User: The target is a bacterial C_GCAxxG_C_C family protein: MDAKKAVKRHLMRGSCCSEALIRFGLELLQEDEDERLTSAASALCNGMFSGGVCGGLTGGCLLLGMVDRSAAPELCQEFCEWFEVTFASQYASIHCRDILGEDPWNKIERCQPMIMEIADKCQELLVEHGLIEEVEG

The starting binder is a nanobody: QVQLQESGGGLVQPGGSLRLSCIASGRVSSIFVMGWFRQVPGKERTFVSGINWYSGYTYYVNSVKGRFTISRDRAKNTVYLQMNSLKPEDTAVYYCAALENRGVTDYWGQGTQVTVSS

A model of the two together, with the target as the first chain:
């Protein structure tokens, strides 16, 4: 599926970082909404609401783990390596407060595109590992 | 569903001080960051200072570091901006803003005028 478009829709409808990724994951798996799962995932948003580890990073890991628990260690290692090369090198950190920099409203400018790229990468990894089929829109 | 009300603006001489306040009401539990922007007529609003509502981590634009101090009182749902050593360049309408913890939504007050003039 168009992962970037799908997760952007969830963000625009009011889902936060990690929550939006889990809603995307449920959609990708063609599963019904799961309020307990999305509620639990939302606790990781905005660096756990304290500027801690990026909710896109932790949310991406949750997405990969929800698909296949036994593959999660390997998938998460690959994903985290990609995240560090792609984003953490730019911001010298994996923490929400550092990614936002001097202007926390960079959440809109930086984090939305990041979450879109994360959704696309997670889908790519799942397809490459044979854990999901290529999705028709 | 978050309403913001600023107060404390006014006219002050260069080198003077003002303290802005912003009271949040409504669904204040949805707030991630509160902060201040300022706008000069004919220009875009620009970020001045912000504070993570829960952790207390503070943000400042370089032009105000050392002169402005942001703080919050969660019991009163209020954020403050202490503005010291004011310069004519600080003259603007100051807007309180809140960044929501969900999605990409923010909320804005109506603004308060700060004028630094001899």
């Amino acid at each position: 599926m168009d992962a970037k478009k799908a997760v952007k829709r969830h963000l625009m409808r009011g889902s936060c970082c990690s929550e939006a990724l889990i809603r995307f994951g449920l959609e990708l798996l063609q599963e019904d909404e799961d309020e307990r799962l999305t509620s639990a995932a939302s606790a990781l948003c905005n660096g756990m609401f304290s500027g801690g580890v990026c909710g896109g990073l932790t949310g991406g890991c949750l997405l990969l783990g929800m698909v296949d628990r036994s593959a999660a260690p390997e998938l998460c290692q690959e994903f985290c390596e990609w995240f560090e090369v792609t984003f953490a090198s730019q911001y010298a950190s994996i923490h929400c407060r550092d990614i936002l920099g001097e202007d926390p409203w960079n959440k809109i400018e930086r984090c939305q595109p990041m979450i879109m790229e994360i959704a696309d990468k997670c889908q790519e990894l799942l397809v490459e590992h044979g854990l999901i089929e290529e999705v028709e829109g | 569903q978050v309403q913001l009300q600023e107060s404390g603006g006014g006219l002050v001489q260069p080198g003077g001080s003002l303290r802005l306040s912003c009271i949040a009401s409504g669904r204040v539990s949805s707030i991630f960051v509160m902060g201040w922007f300022r706008q000069v007529p004919g220009k875009e609003r620009t970020f001045v200072s912000g504070i993570n509502w829960y952790s207390g981590y503070t943000y400042y634009v370089n032009s105000v570091k050392g002169r402005f101090t942001i703080s919050r009182d969660r019991a009163k749902n209020t954020v403050y901006l202490q503005m010291n050593s004011l310069k004519p360049e600080d003259t603007a309408v100051y807007y309180c803003a809140a960044l929501e913890n969900r999605g990409v939504t923010d909320y804005w007050g109506q603004g308060t005028q700060v004028t630094v003039s001899s």

How does it sit on the target?

Reply: Its F37, F47, V33, A97 and L99 gather around target W105, to which binder D106 hydrogen-bonds. Binder F32 rests against target N46, L100 and K107, while CDR3 reaches the target's G14 loop. Numbering runs sequentially along each chain, with no antibody scheme. All structures and binding effects here come from computation, not measurement.

User: What is the verdict on R102N?

Reply: Highly beneficial, by prediction. In CDR3, arginine hydrogen-bonds to the target's G14 backbone and forms a salt bridge with target E19, but lies near the target's positive R23. Asparagine stays against G14 and bonds to the backbone of target L11 instead, so a shorter, neutral side chain may fit better and avoid repulsion. Binder E100 and G103 lose backbone hydrogen bonds, while binder Y54, N101 and V104 gain interactions with target F49, N46 and M12, respectively. R102N is carried forward.

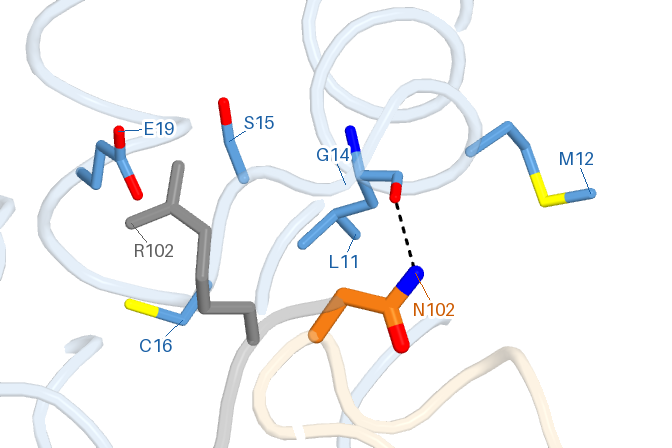
R102N near target L11, G14 and E19, with the old side chain gray, the new one orange and target residues blue. Dashes in these pictures mark polar contacts in a single prediction; some don't hold up in repeat predictions, and the text doesn't count them.

User: Does Y57K raise, lower or preserve binding?

Reply: It lowers predicted binding sharply. The CDR2 tyrosine lies against target R97, whereas lysine finds no steady contact, probably because the positive charges repel.

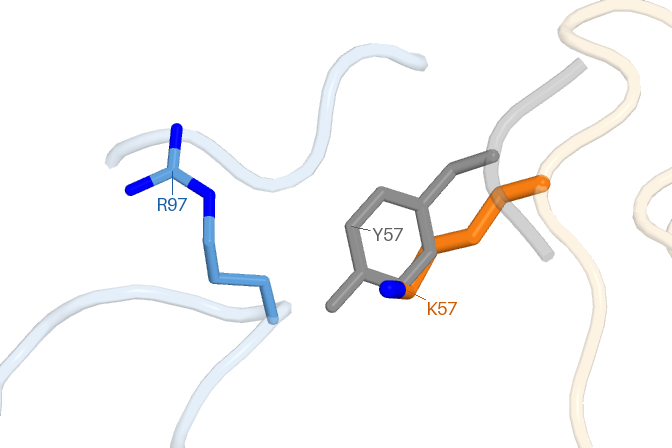
Y57K beside target R97.

User: Imagine the best design so far with only Y57D added. How does its affinity compare?

Reply: Predicted affinity is comparable. Aspartate trades the ring's contact with target R97 for a salt bridge, apparently an even exchange. Y57 stays.

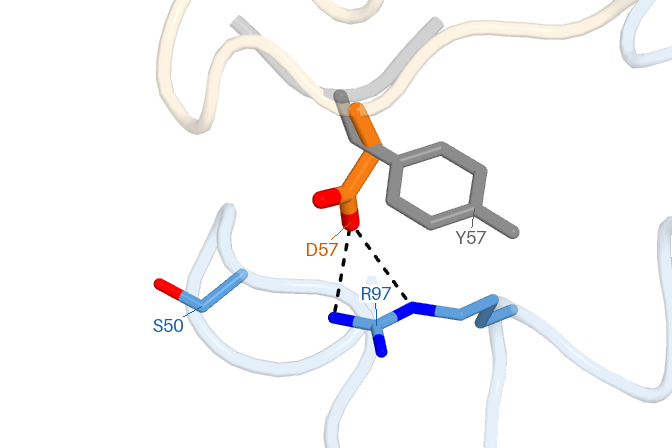
Y57D with target S50 and R97.

User: Is binding worse or better with L99H?

Reply: Much worse, as modelled. Both residues touch target W105, K107 and I108 from CDR3, though binder N101 loses its backbone hydrogen bond to target N46. Polar histidine probably suits this largely greasy patch less well than leucine.

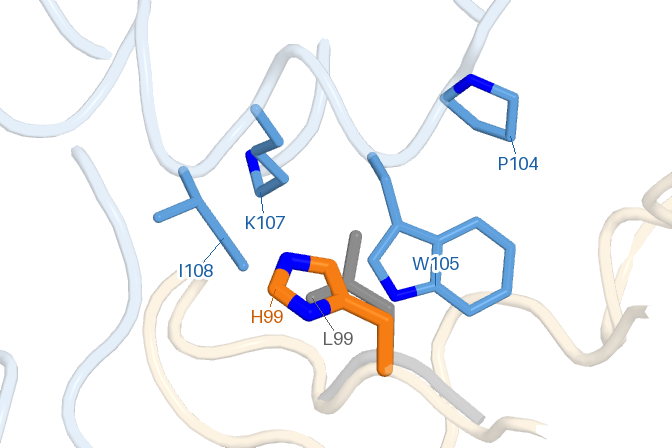
L99H among target P104, W105, K107 and I108.

User: Say what A97M does to the interaction.

Reply: It is predicted to loosen it greatly. At the base of CDR3, alanine and methionine both meet target W105, so contacts alone don't explain the drop. The longer side chain may crowd the tryptophan.

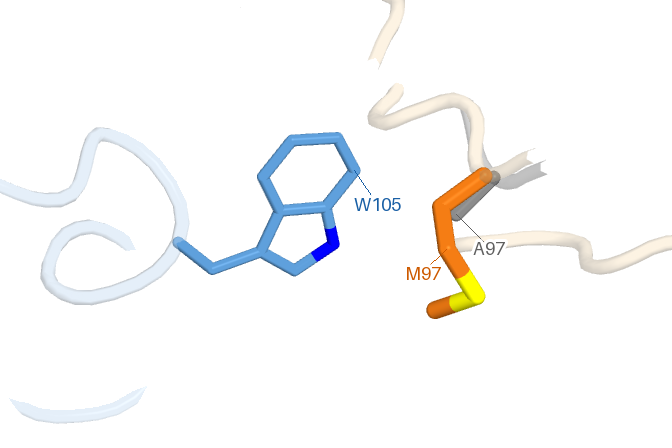
A97M next to target W105.

User: Your verdict on G103K?

Reply: Strongly detrimental, in the prediction. This CDR3 glycine only grazes target K107 and I108, and the lysine mutant cannot be placed reliably. The loop may need glycine's flexibility, or may not tolerate bulk and positive charge near K107.

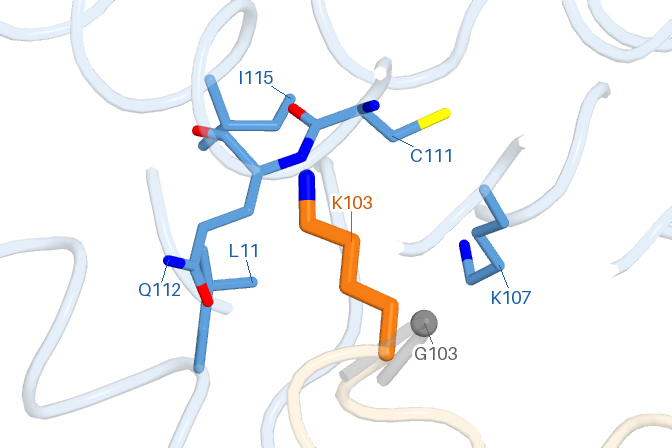
G103K with target L11, K107 and Q112.

User: Consider N101I. Does it raise, lower or preserve binding?

Reply: It is expected to preserve it. This CDR3 position keeps its backbone hydrogen bond to target N46 and loses the side-chain one. Isoleucine's new contact with target F49 plausibly compensates. N101 stays.

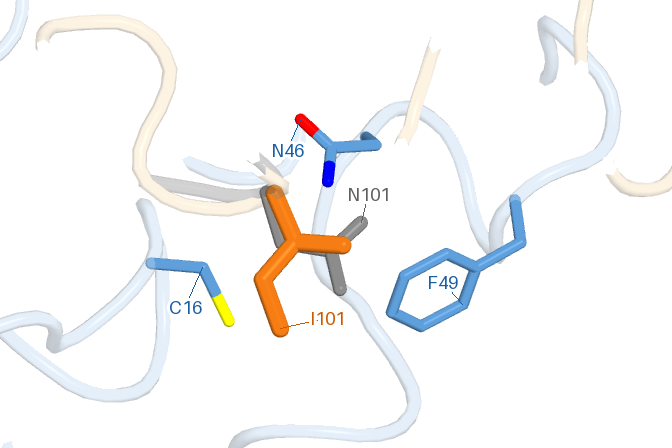
N101I near target C16, N46 and F49.

User: How does a mutant differing only by L99W compare with the best design so far?

Reply: Its computed affinity is far lower. Leucine nestles against target W105, K107 and I108, but with tryptophan no dependable binding arrangement emerges. Taken with L99H, this suggests the site prefers an aliphatic side chain to a rigid ring.

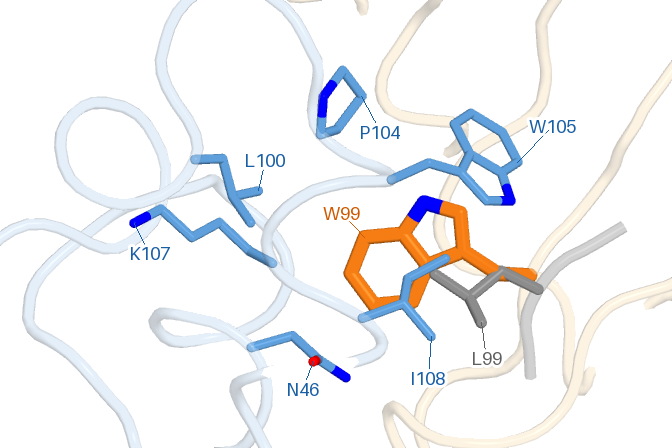
L99W among target P104, W105, K107 and I108.

User: Is binding better or worse with A97F?

Reply: Far worse, by prediction. Alanine sits against target W105, whereas the phenylalanine mutant's placement is uncertain. As with methionine, lack of room is the likely cause.

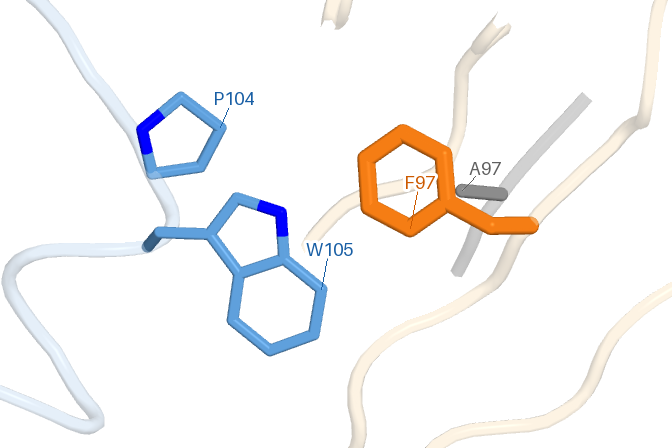
A97F beside target P104 and W105.

User: What does N102H do to the interaction?

Reply: It loosens the modelled interaction considerably. Histidine loses the hydrogen bond to target L11 and merely brushes target G14, S15, C16 and E19. Binder E100, N101 and G103 gain contacts, but binder Y54, Y57 and V104 lose their hold on target F49, R97 and M12. The ring may be too bulky to sit as asparagine does.

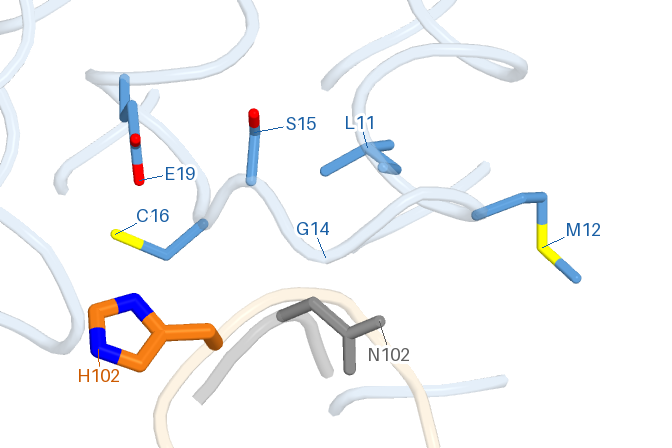
N102H near target L11, G14, S15, C16 and E19.

User: And the verdict on F32L?

Reply: Neutral, as computed. In CDR1, leucine still meets target N46 and K107 but no longer L100. Binder K65 gains a salt bridge with target E102, while binder N101 loses its side-chain bond to N46. A smaller hydrophobic residue seems sufficient, though F32 stays.

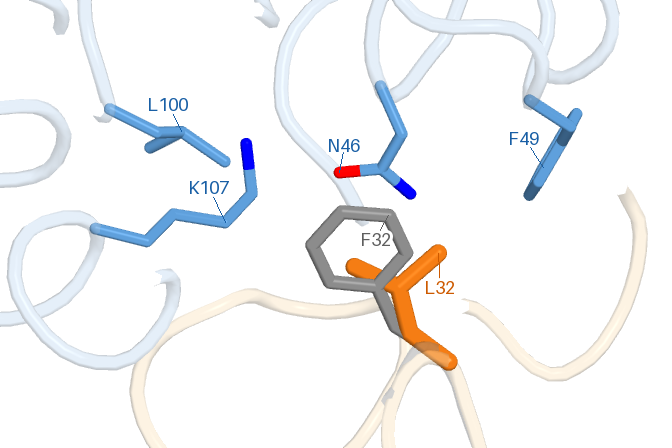
F32L with target N46, L100 and K107.

User: Take Y57E. Does binding rise, fall or hold?

Reply: It is predicted to hold. Glutamate lies along target R97, as tyrosine does, and adds a salt bridge, whose benefit may be offset by the cost of shedding water. The mutation is not kept.

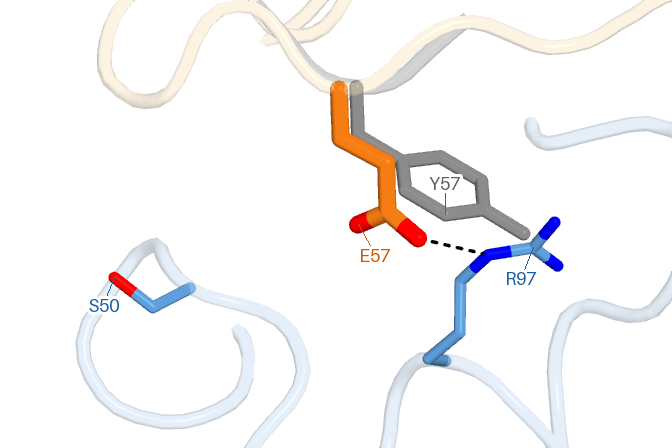
Y57E alongside target S50 and R97.

User: Suppose the best design so far changes only by Y59E. What happens to affinity?

Reply: Expected affinity is much lower. Both residues contact target E102 and P104 from CDR2. However, glutamate removes an aromatic face from the proline and puts negative charge near E102, either of which could hurt.

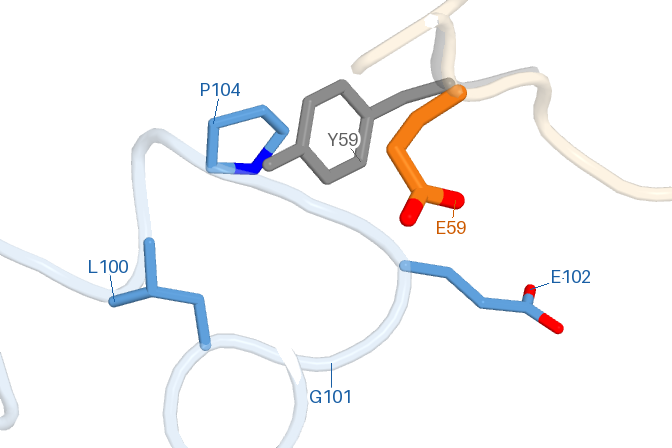
Y59E near target E102 and P104.

User: Is binding worse or better with N102M?

Reply: Much worse, in the prediction. Methionine lies against target G14, S15 and C16 but loses the hydrogen bond to target L11. Binder V104 shifts from target M12 to I108, and binder Y54 leaves target F49. With arginine and histidine also trailing asparagine, this site appears to favor a short, polar side chain.

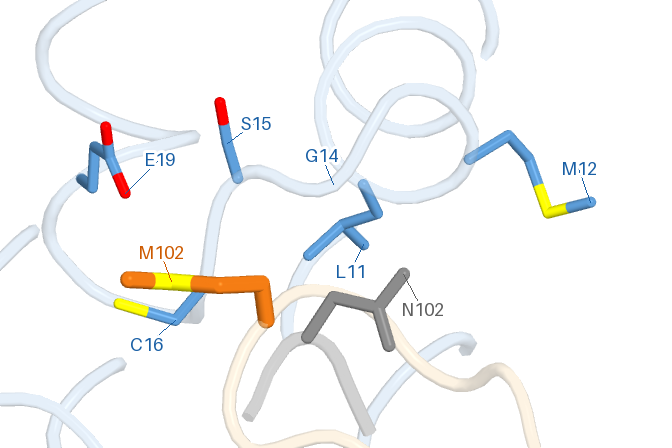
N102M with target L11, G14, S15 and C16.

User: Tell me what N52E does to the interaction.

Reply: It tightens the predicted interaction. The CDR2 asparagine only skims target F49, whereas glutamate forms a salt bridge with target R97. Binder Y54 loses its contact with F49, but binder Y57 remains against R97. The gain may come from adding a charge pair without giving up that tyrosine. N52E is carried forward.

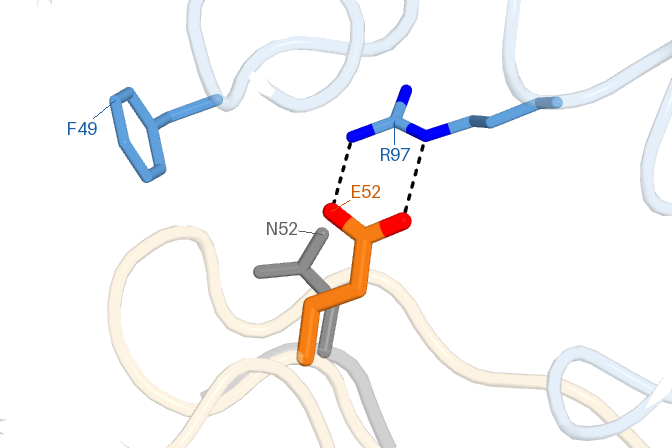
N52E beside target F49 and R97.

User: Which design is best overall?

Reply: N52E/R102N, which is predicted to bind far better than the start and has a confidently modelled interface: QVQLQESGGGLVQPGGSLRLSCIASGRVSSIFVMGWFRQVPGKERTFVSGIEWYSGYTYYVNSVKGRFTISRDRAKNTVYLQMNSLKPEDTAVYYCAALENNGVTDYWGQGTQVTVSS

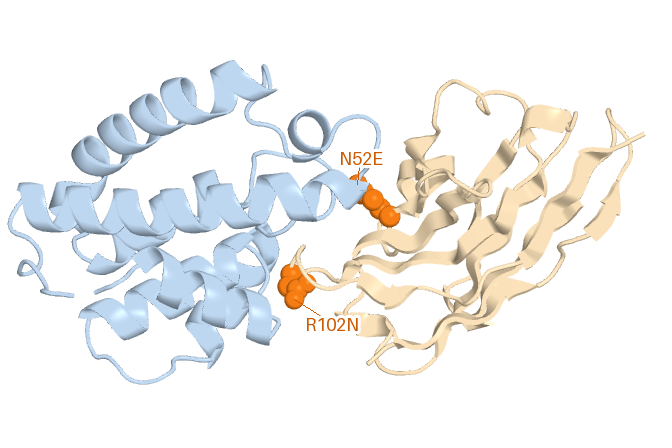
The whole final complex, with the target pale blue, the binder pale orange and the N52E/R102N side chains as orange spheres.

User: What does this target want from a binder?

Reply: The predictions favor a hydrophobic cradle for target P104 and W105, built from binder V33, F37, F47, Y59, A97 and L99, with binder D106 hydrogen-bonding to W105. Within it, they prefer a tiny side chain at 97, leucine at 99 and tyrosine over glutamate at 59.

Further along CDR3, they favor asparagine at 102, bonded to the target's L11 backbone, followed by glycine. Target R97 is best met by glutamate at binder 52, with Y57 alongside. Some binder positions look tolerant, at least before N52E is added: 57 accepts either acid, 32 leucine and 101 isoleucine.

The predictions argue against bulk at binder 97, rings at 99, larger side chains at 102, lysine at 57 or 103, and glutamate at 59 facing target E102.